# Substitutions in a Minibinder Against an Ester Cyclase

The target was an ester cyclase from Chloroflexota.

Target sequence: MSAENKAIVQRLVETVQNGHYLDRLEEFFDSHFINHLEPSDLSSDINAVDRARIVFKQLFTAFPDLHVTIQQQVAEGDKVVTHKTFHGTHQGEFMGIAPTGRPIEFTVIDILRLDQGKIVEHWAVQDRLALMQQLGLLPTPDRP

Starting binder sequence: SDIDPGFELVAQADIPDPNDPNITYTYRIAVRKEGKLYAVQAMRKEKDSDGPFISLRLKVPAKEALEVLKKYKDPVERIFAMFGLFLKYMNVGQ

Modelled complex:
Amino acid sequence: MSAENKAIVQRLVETVQNGHYLDRLEEFFDSHFINHLEPSDLSSDINAVDRARIVFKQLFTAFPDLHVTIQQQVAEGDKVVTHKTFHGTHQGEFMGIAPTGRPIEFTVIDILRLDQGKIVEHWAVQDRLALMQQLGLLPTPDRP
Amino acid sequence: SDIDPGFELVAQADIPDPNDPNITYTYRIAVRKEGKLYAVQAMRKEKDSDGPFISLRLKVPAKEALEVLKKYKDPVERIFAMFGLFLKYMNVGQ
């Protein structure tokens, strides 16, 4: 169960995030999965998987060479926690920011809940500040 | 104009770089209500530079955007509160 769930999430990362096969999202996600990164009052005619596909597509447009490295992964019960590093080069428009040519590298830790081999719920913490600094929107602080 | 059509400018301020006293950035926040969401355009450039603003666009819950605008009247406070809201809702790695 936990080992099987870890393997499913590893296959998601390889197929979708690293392989960029957006048409295969339905293999991994339940059509009504709950994404806690979305605003709690979101109202949309677009189903949850199609909303996720839009986000992935935006990311791959901005970073066509996007690659995700799994640093650590643990599972207990129906949940898998994955510590990931995203790598890429800013070569397309990202959220209104014209391509800078800069490398990007940022950390994501997410929690996925699986039910009968499908993802039904998603939580995450993303190092958005690092990305905004790398893209030039926010200043890079002096390091301690 | 660097502000997108139909957007309302709700904050602008020049804010010195805390790490370099010779650098000041001009920040802008513009918004447009879109039902239960606000479209937010957050912009920055070096003060008095000829280049365009670097512009980040995100949609956030209208309730939270309105709370920021009601609570913070000072432009600098609005800018930082809106960046806080951006960090909360920016989705970069599902």

All structures and binding effects described here were predicted by computation rather than measured.

## D17N and Q94V

Between the starting sequence and the D17N/Q94V variant, neither was predicted to be the better binder. Both substitutions lay in loops, but neither design could be placed reliably on the target, so the starting sequence remained the parent.

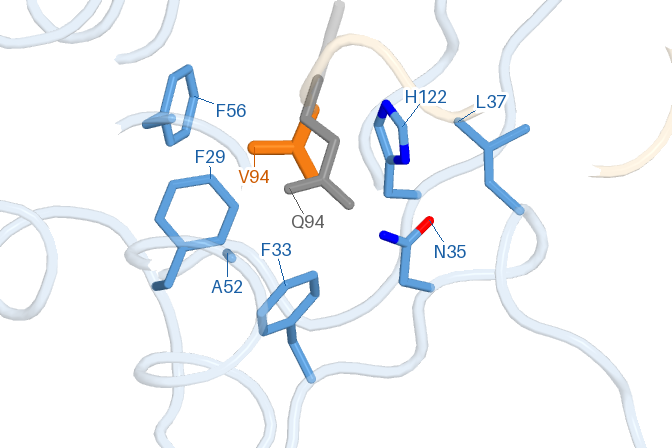
Q94V, with the old side chain gray, the new one orange, and target residues including F29, F33, F56 and H122 blue. Dashes in these pictures mark polar contacts in a single prediction; the text goes by what most predictions agree on, which may be fewer bonds.

## I54L

With I54L, in strand 4, the modelled complex seemed about as tightly bound. The binding geometry stayed uncertain, and the substitution was not kept.

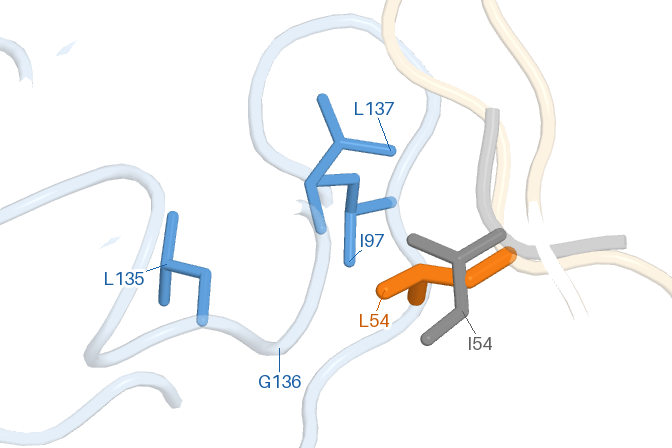
I54L beside target I97, G136 and L137.

## Y89L and Q94I

When Y89L and Q94I were tried, predicted binding rose. A credible complex emerged, in which the C-terminal I94 packed against target F29, F33, F56 and H122 and hydrogen-bonded through its backbone to target Q17 and K84. L89, in helix 2, made no consistent contact, although either substitution could have mattered. This variant became the parent sequence.

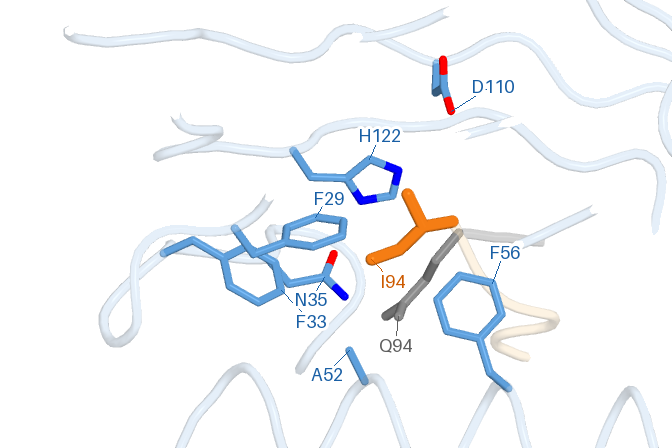
Q94I among target F29, F33, F56 and H122.

## L37H, F83L and I94A

Of the parent sequence and the L37H/F83L/I94A variant, the better predicted binder was the variant. A94 lost the aromatic packing but kept both backbone hydrogen bonds, suggesting that a large terminal side chain was dispensable. In helix 2, L83 retained target L137 but lost L138, while binder H37, in strand 3, only grazed target L42. Binder N91 gained a hydrogen bond to target E38. All three substitutions were carried forward.

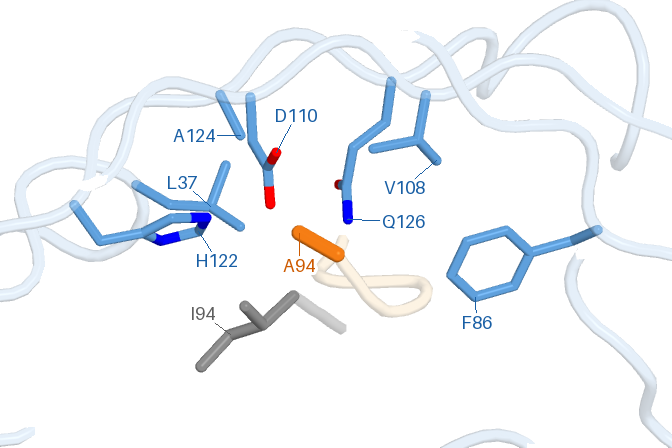
I94A near target D110, H122 and Q126.

## A42M and N91Y

With A42M and N91Y, the modelled complex seemed more loosely bound. In the C-terminal loop, N91 had hydrogen-bonded to target E38 and Q126; tyrosine bonded to target N35 instead, possibly a poor exchange for the compact amide. Position 42, in strand 3, only brushed target L137 with either side chain. Neither substitution was kept.

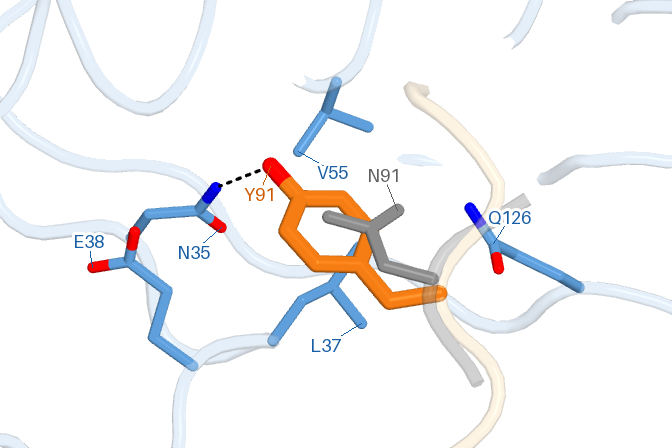
N91Y with target N35, E38 and Q126.

## L89N

L89N was tried, and computed binding dropped. L89 had made only marginal contact with target L42, yet the variant had no dependable binding geometry and was discarded. The contacts did not explain this, though asparagine's low helix propensity may have unsettled helix 2.

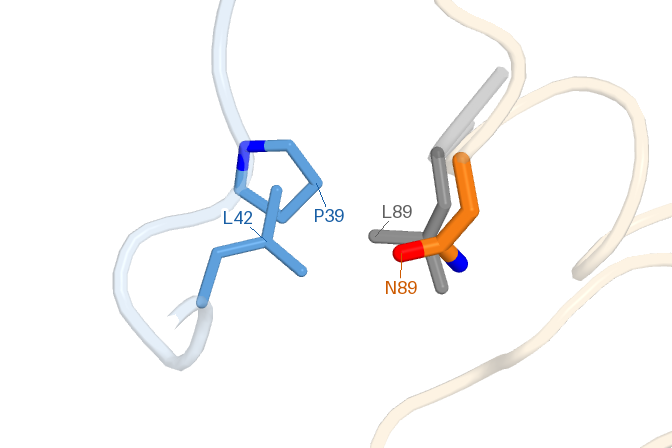
L89N near target P39 and L42.

## N19L and L56A

Between the parent sequence and the N19L/L56A variant, the predicted advantage went to the variant. In strand 4, A56 gave up target M95 and M132 but kept I97 and L137, while binder A42, I54 and L83 gained contacts along target G136 to L138. A smaller side chain may have let that segment settle against the binder. Loop residue L19 traded hydrogen bonds with the backbone of target T140 and P141 for one from its own backbone to target R143. Both substitutions were retained.

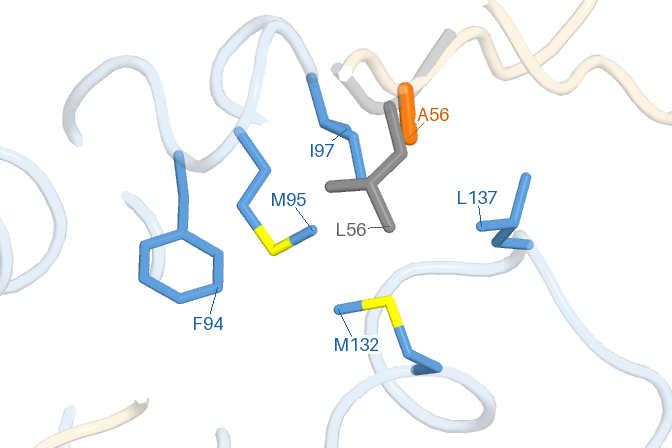
L56A facing target M95, I97, M132 and L137.

## L19N

With the reversion L19N, the modelled complex seemed more tightly bound. Asparagine recovered its hydrogen bond to the target T140 backbone, which a leucine side chain cannot make, and lay against target D142. Binder P18 also gained contact with target P139. The variant became the parent sequence, and its result pointed to L56A as the source of the preceding gain.

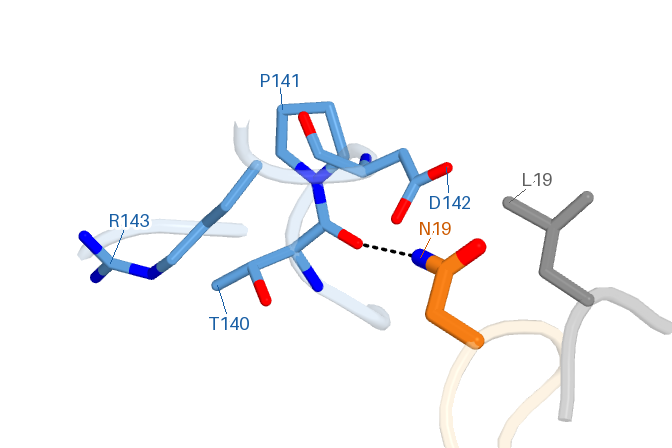
L19N alongside target T140 to R143.

## L83F and A94Q

On trying L83F and A94Q, predicted binding fell. F83 touched target L137 and L138 as leucine had, but binder A42 lost target L137. Q94 reached target H122 while losing the backbone hydrogen bond to target Q17. Added bulk at either site could have been responsible, and the parent sequence stood.

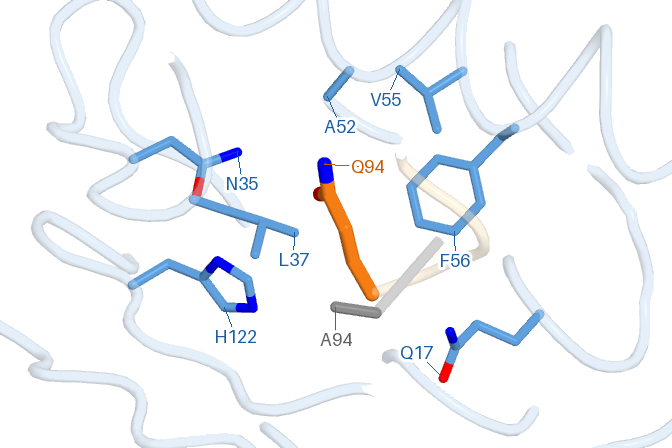
A94Q with target Q17, F56 and H122.

## I54P

Of the parent sequence and the I54P variant, the parent was by far the better predicted binder. I54 had rested against target I97 and L137; proline held neither, and binder A42 and V92 lost target L137 and F94, respectively. Lacking an amide hydrogen, proline may also have distorted strand 4.

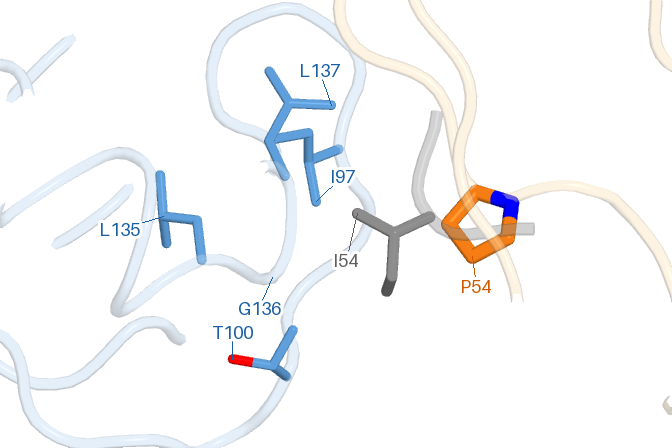
I54P opposite target I97 and L137.

## I54Q

With I54Q, the modelled complex seemed much more loosely bound. Glutamine still reached target I97, but both it and binder A42 lost target L137. Since glutamine fits a strand far more readily than proline, the two rejected variants together implied a need for nonpolar packing here.

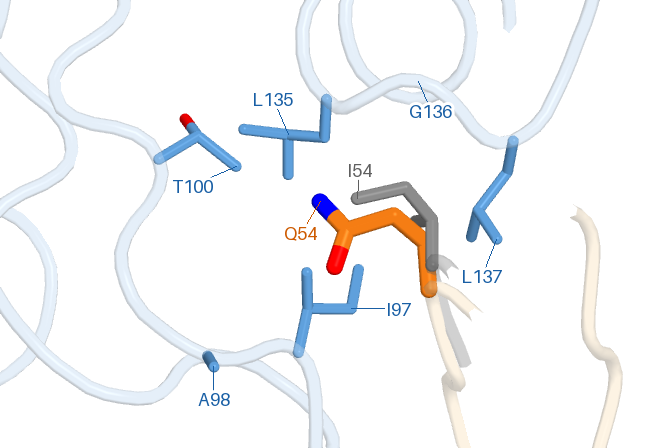
I54Q near target I97, T100 and L137.

## N19D and A42L

When N19D and A42L were tried, computed binding declined. Aspartate lost the hydrogen bond to target T140, perhaps because it lacks asparagine's donor group and brings negative charge near target D142. L42 kept target L137, but binder L83 lost that residue and binder L87 lost target L138, suggesting crowding. The pair was set aside.

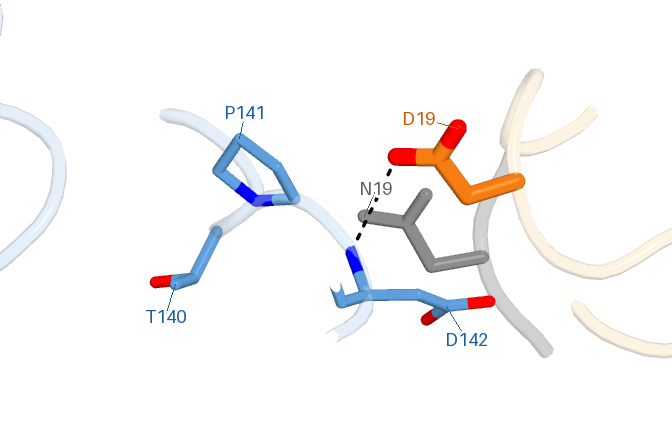
N19D beside target T140, P141 and D142.

## F86Q and M90P

Between the parent sequence and the F86Q/M90P variant, the prediction strongly favored the parent. Binder F86, in helix 2, had contacted target M95, and M90, in the following loop, had contacted target M95, R128 and M132. The variant could not be positioned reliably, so lost hydrophobic packing and a constrained backbone were only plausible causes.

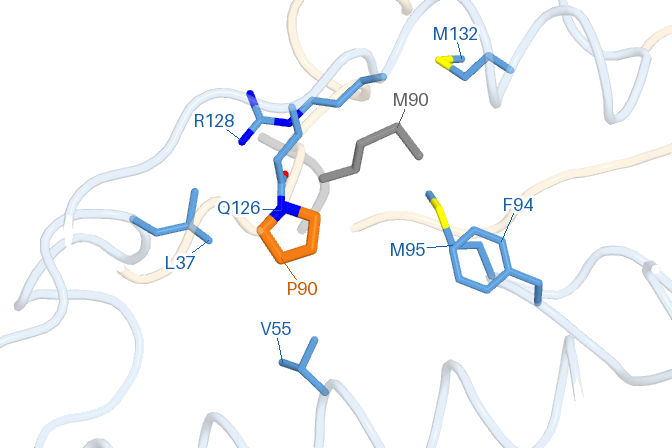
M90P, with the variant superimposed on the parent's pose, near target M95, R128 and M132.

## S55P and L83I

With S55P and L83I, the predicted complex seemed far looser, and neither was kept. Position 55 hardly engaged the target before or after, but nearby binder R57 lost its hydrogen bond to the target G96 backbone. I83 held target L138 but lost L137. Proline in a strand and a β-branched residue in a helix could each have disturbed the fit.

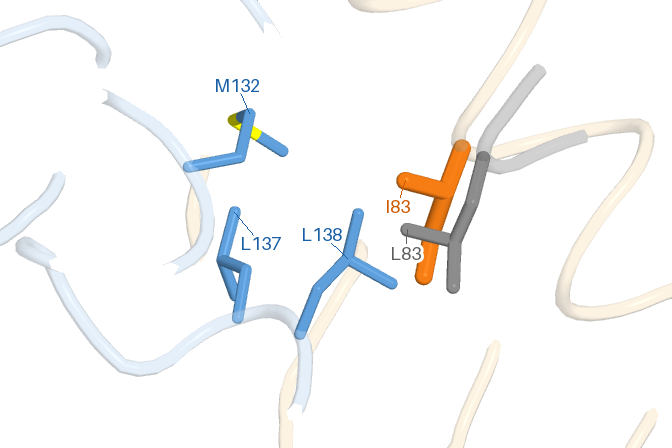
L83I with target M132, L137 and L138.

## I54L and A56L

I54L and A56L were tried together, and predicted binding dropped sharply. L54 added target G136 and L56 added target M95, yet binder A42, L83 and F86 lost target L137, L138 and M95, respectively. Bulk at position 56 may have propped the surfaces apart, although I54L could have contributed. The parent sequence was unchanged.

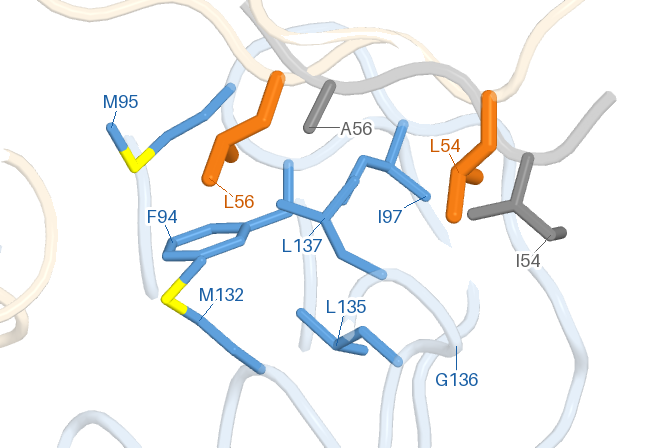
I54L and A56L facing target M95, I97, G136 and L137.

## K88Y and V92Y

Of the parent sequence and the K88Y/V92Y variant, the parent remained much the better predicted binder. Position 88, in helix 2, kept its backbone hydrogen bond to target R128. Loop residue V92 had nestled among target F94, F106 and L131. Tyrosine also reached target L59 and bonded to the backbone of target D127 and R128, but lost valine's backbone hydrogen bond to target Q126. The larger ring may have displaced the loop.

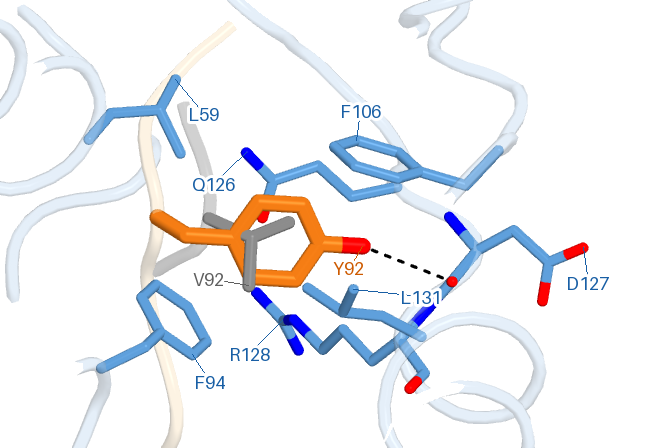
V92Y among target L59, F94, F106, Q126 and L131.

## A42M and L87W

With A42M and L87W, the modelled complex seemed much less tightly bound. In helix 2, L87 had packed against target R128, L129, M132 and L138; tryptophan lost both leucines, and M42 barely reached target L137. Binder N19 lost its bond to target T140, while binder D20 approached the like-charged target D142. Either larger residue could have shifted the interface, and both were discarded.

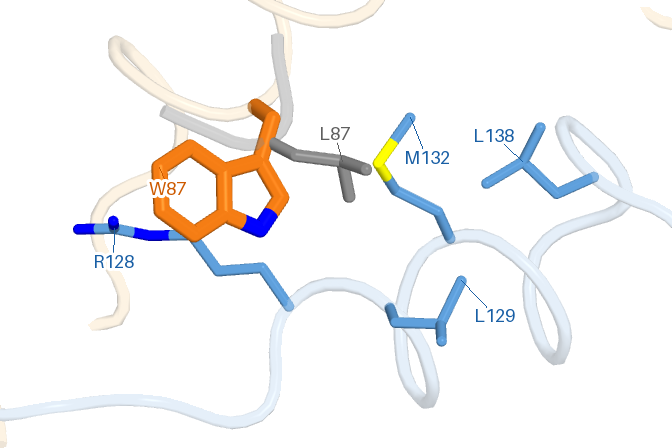
L87W with target R128, L129, M132 and L138.

## L83I and M90E

On trying L83I and M90E, computed binding weakened. E90 kept the backbone hydrogen bond to target R128 but lost methionine's packing against target M95, R128 and M132, as might be expected of a charge beside methionines. I83 again lost target L137, so the cost could not be assigned to one substitution. Neither was retained.

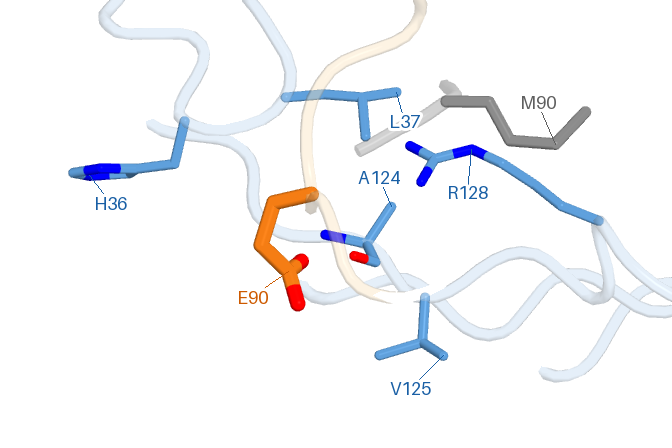
M90E, with the parent binder superimposed on the variant's pose, near target L37, V125 and R128.

## N19D and G84Q

Between the parent sequence and the N19D/G84Q variant, the better predicted binder was the parent. D19 bonded to the backbone of target D142 instead of T140, and binder P18 lost target P139. Position 84, in helix 2, made no consistent contact in either form. Aspartate was thus the likelier cause, though it was never tested alone.

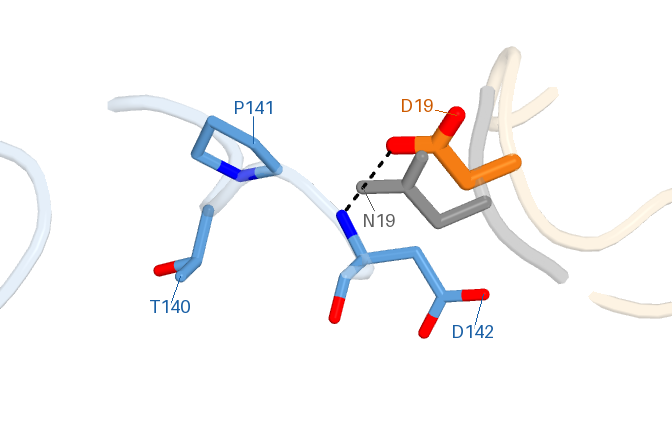
N19D alongside target T140, P141 and D142.

## The final design and the target's preferences

The best design was the L19N variant, which differed from the start by L37H, L56A, F83L, Y89L and Q94A. It was predicted to bind far better than the starting sequence, with a confidently modelled interface.

Final binder sequence: SDIDPGFELVAQADIPDPNDPNITYTYRIAVRKEGKHYAVQAMRKEKDSDGPFISARLKVPAKEALEVLKKYKDPVERIFAMLGLFLKLMNVGA

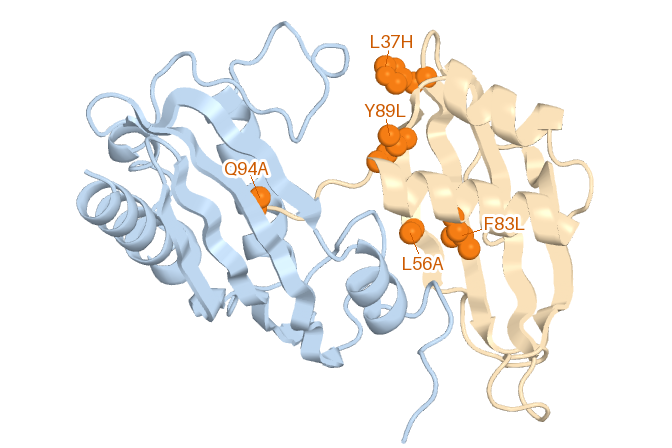
The final complex, with the target pale blue, the binder pale orange and side chains that differ from the start as orange spheres.

The predictions favored a closely fitted nonpolar surface against target M95, I97, M132, L137 and L138. On the binder, this meant isoleucine at 54, small alanines at 42 and 56, leucines at 83 and 87, and the hydrophobic F86 and M90.

They also favored a compact binder C-terminus: N91 hydrogen-bonded to target E38 and Q126, V92 fitted among target F94, F106 and L131, and the A94 backbone engaged target Q17 and K84. Elsewhere, a neutral amide at binder position 19 suited the target T140 backbone, binder R44 and R57 bonded to the backbone of target G136 and G96, and the binder backbone at 87, 88 and 90 held target R128.

The predictions disfavored proline in strand 4, polar replacements at 54, 86, 89 or 90, aspartate at 19, isoleucine at 83, and added bulk at 42, 56, 87, 91 or 92, although much of this evidence came from paired substitutions. Larger side chains that gained contacts of their own often coincided with lost contacts elsewhere and weaker predicted binding.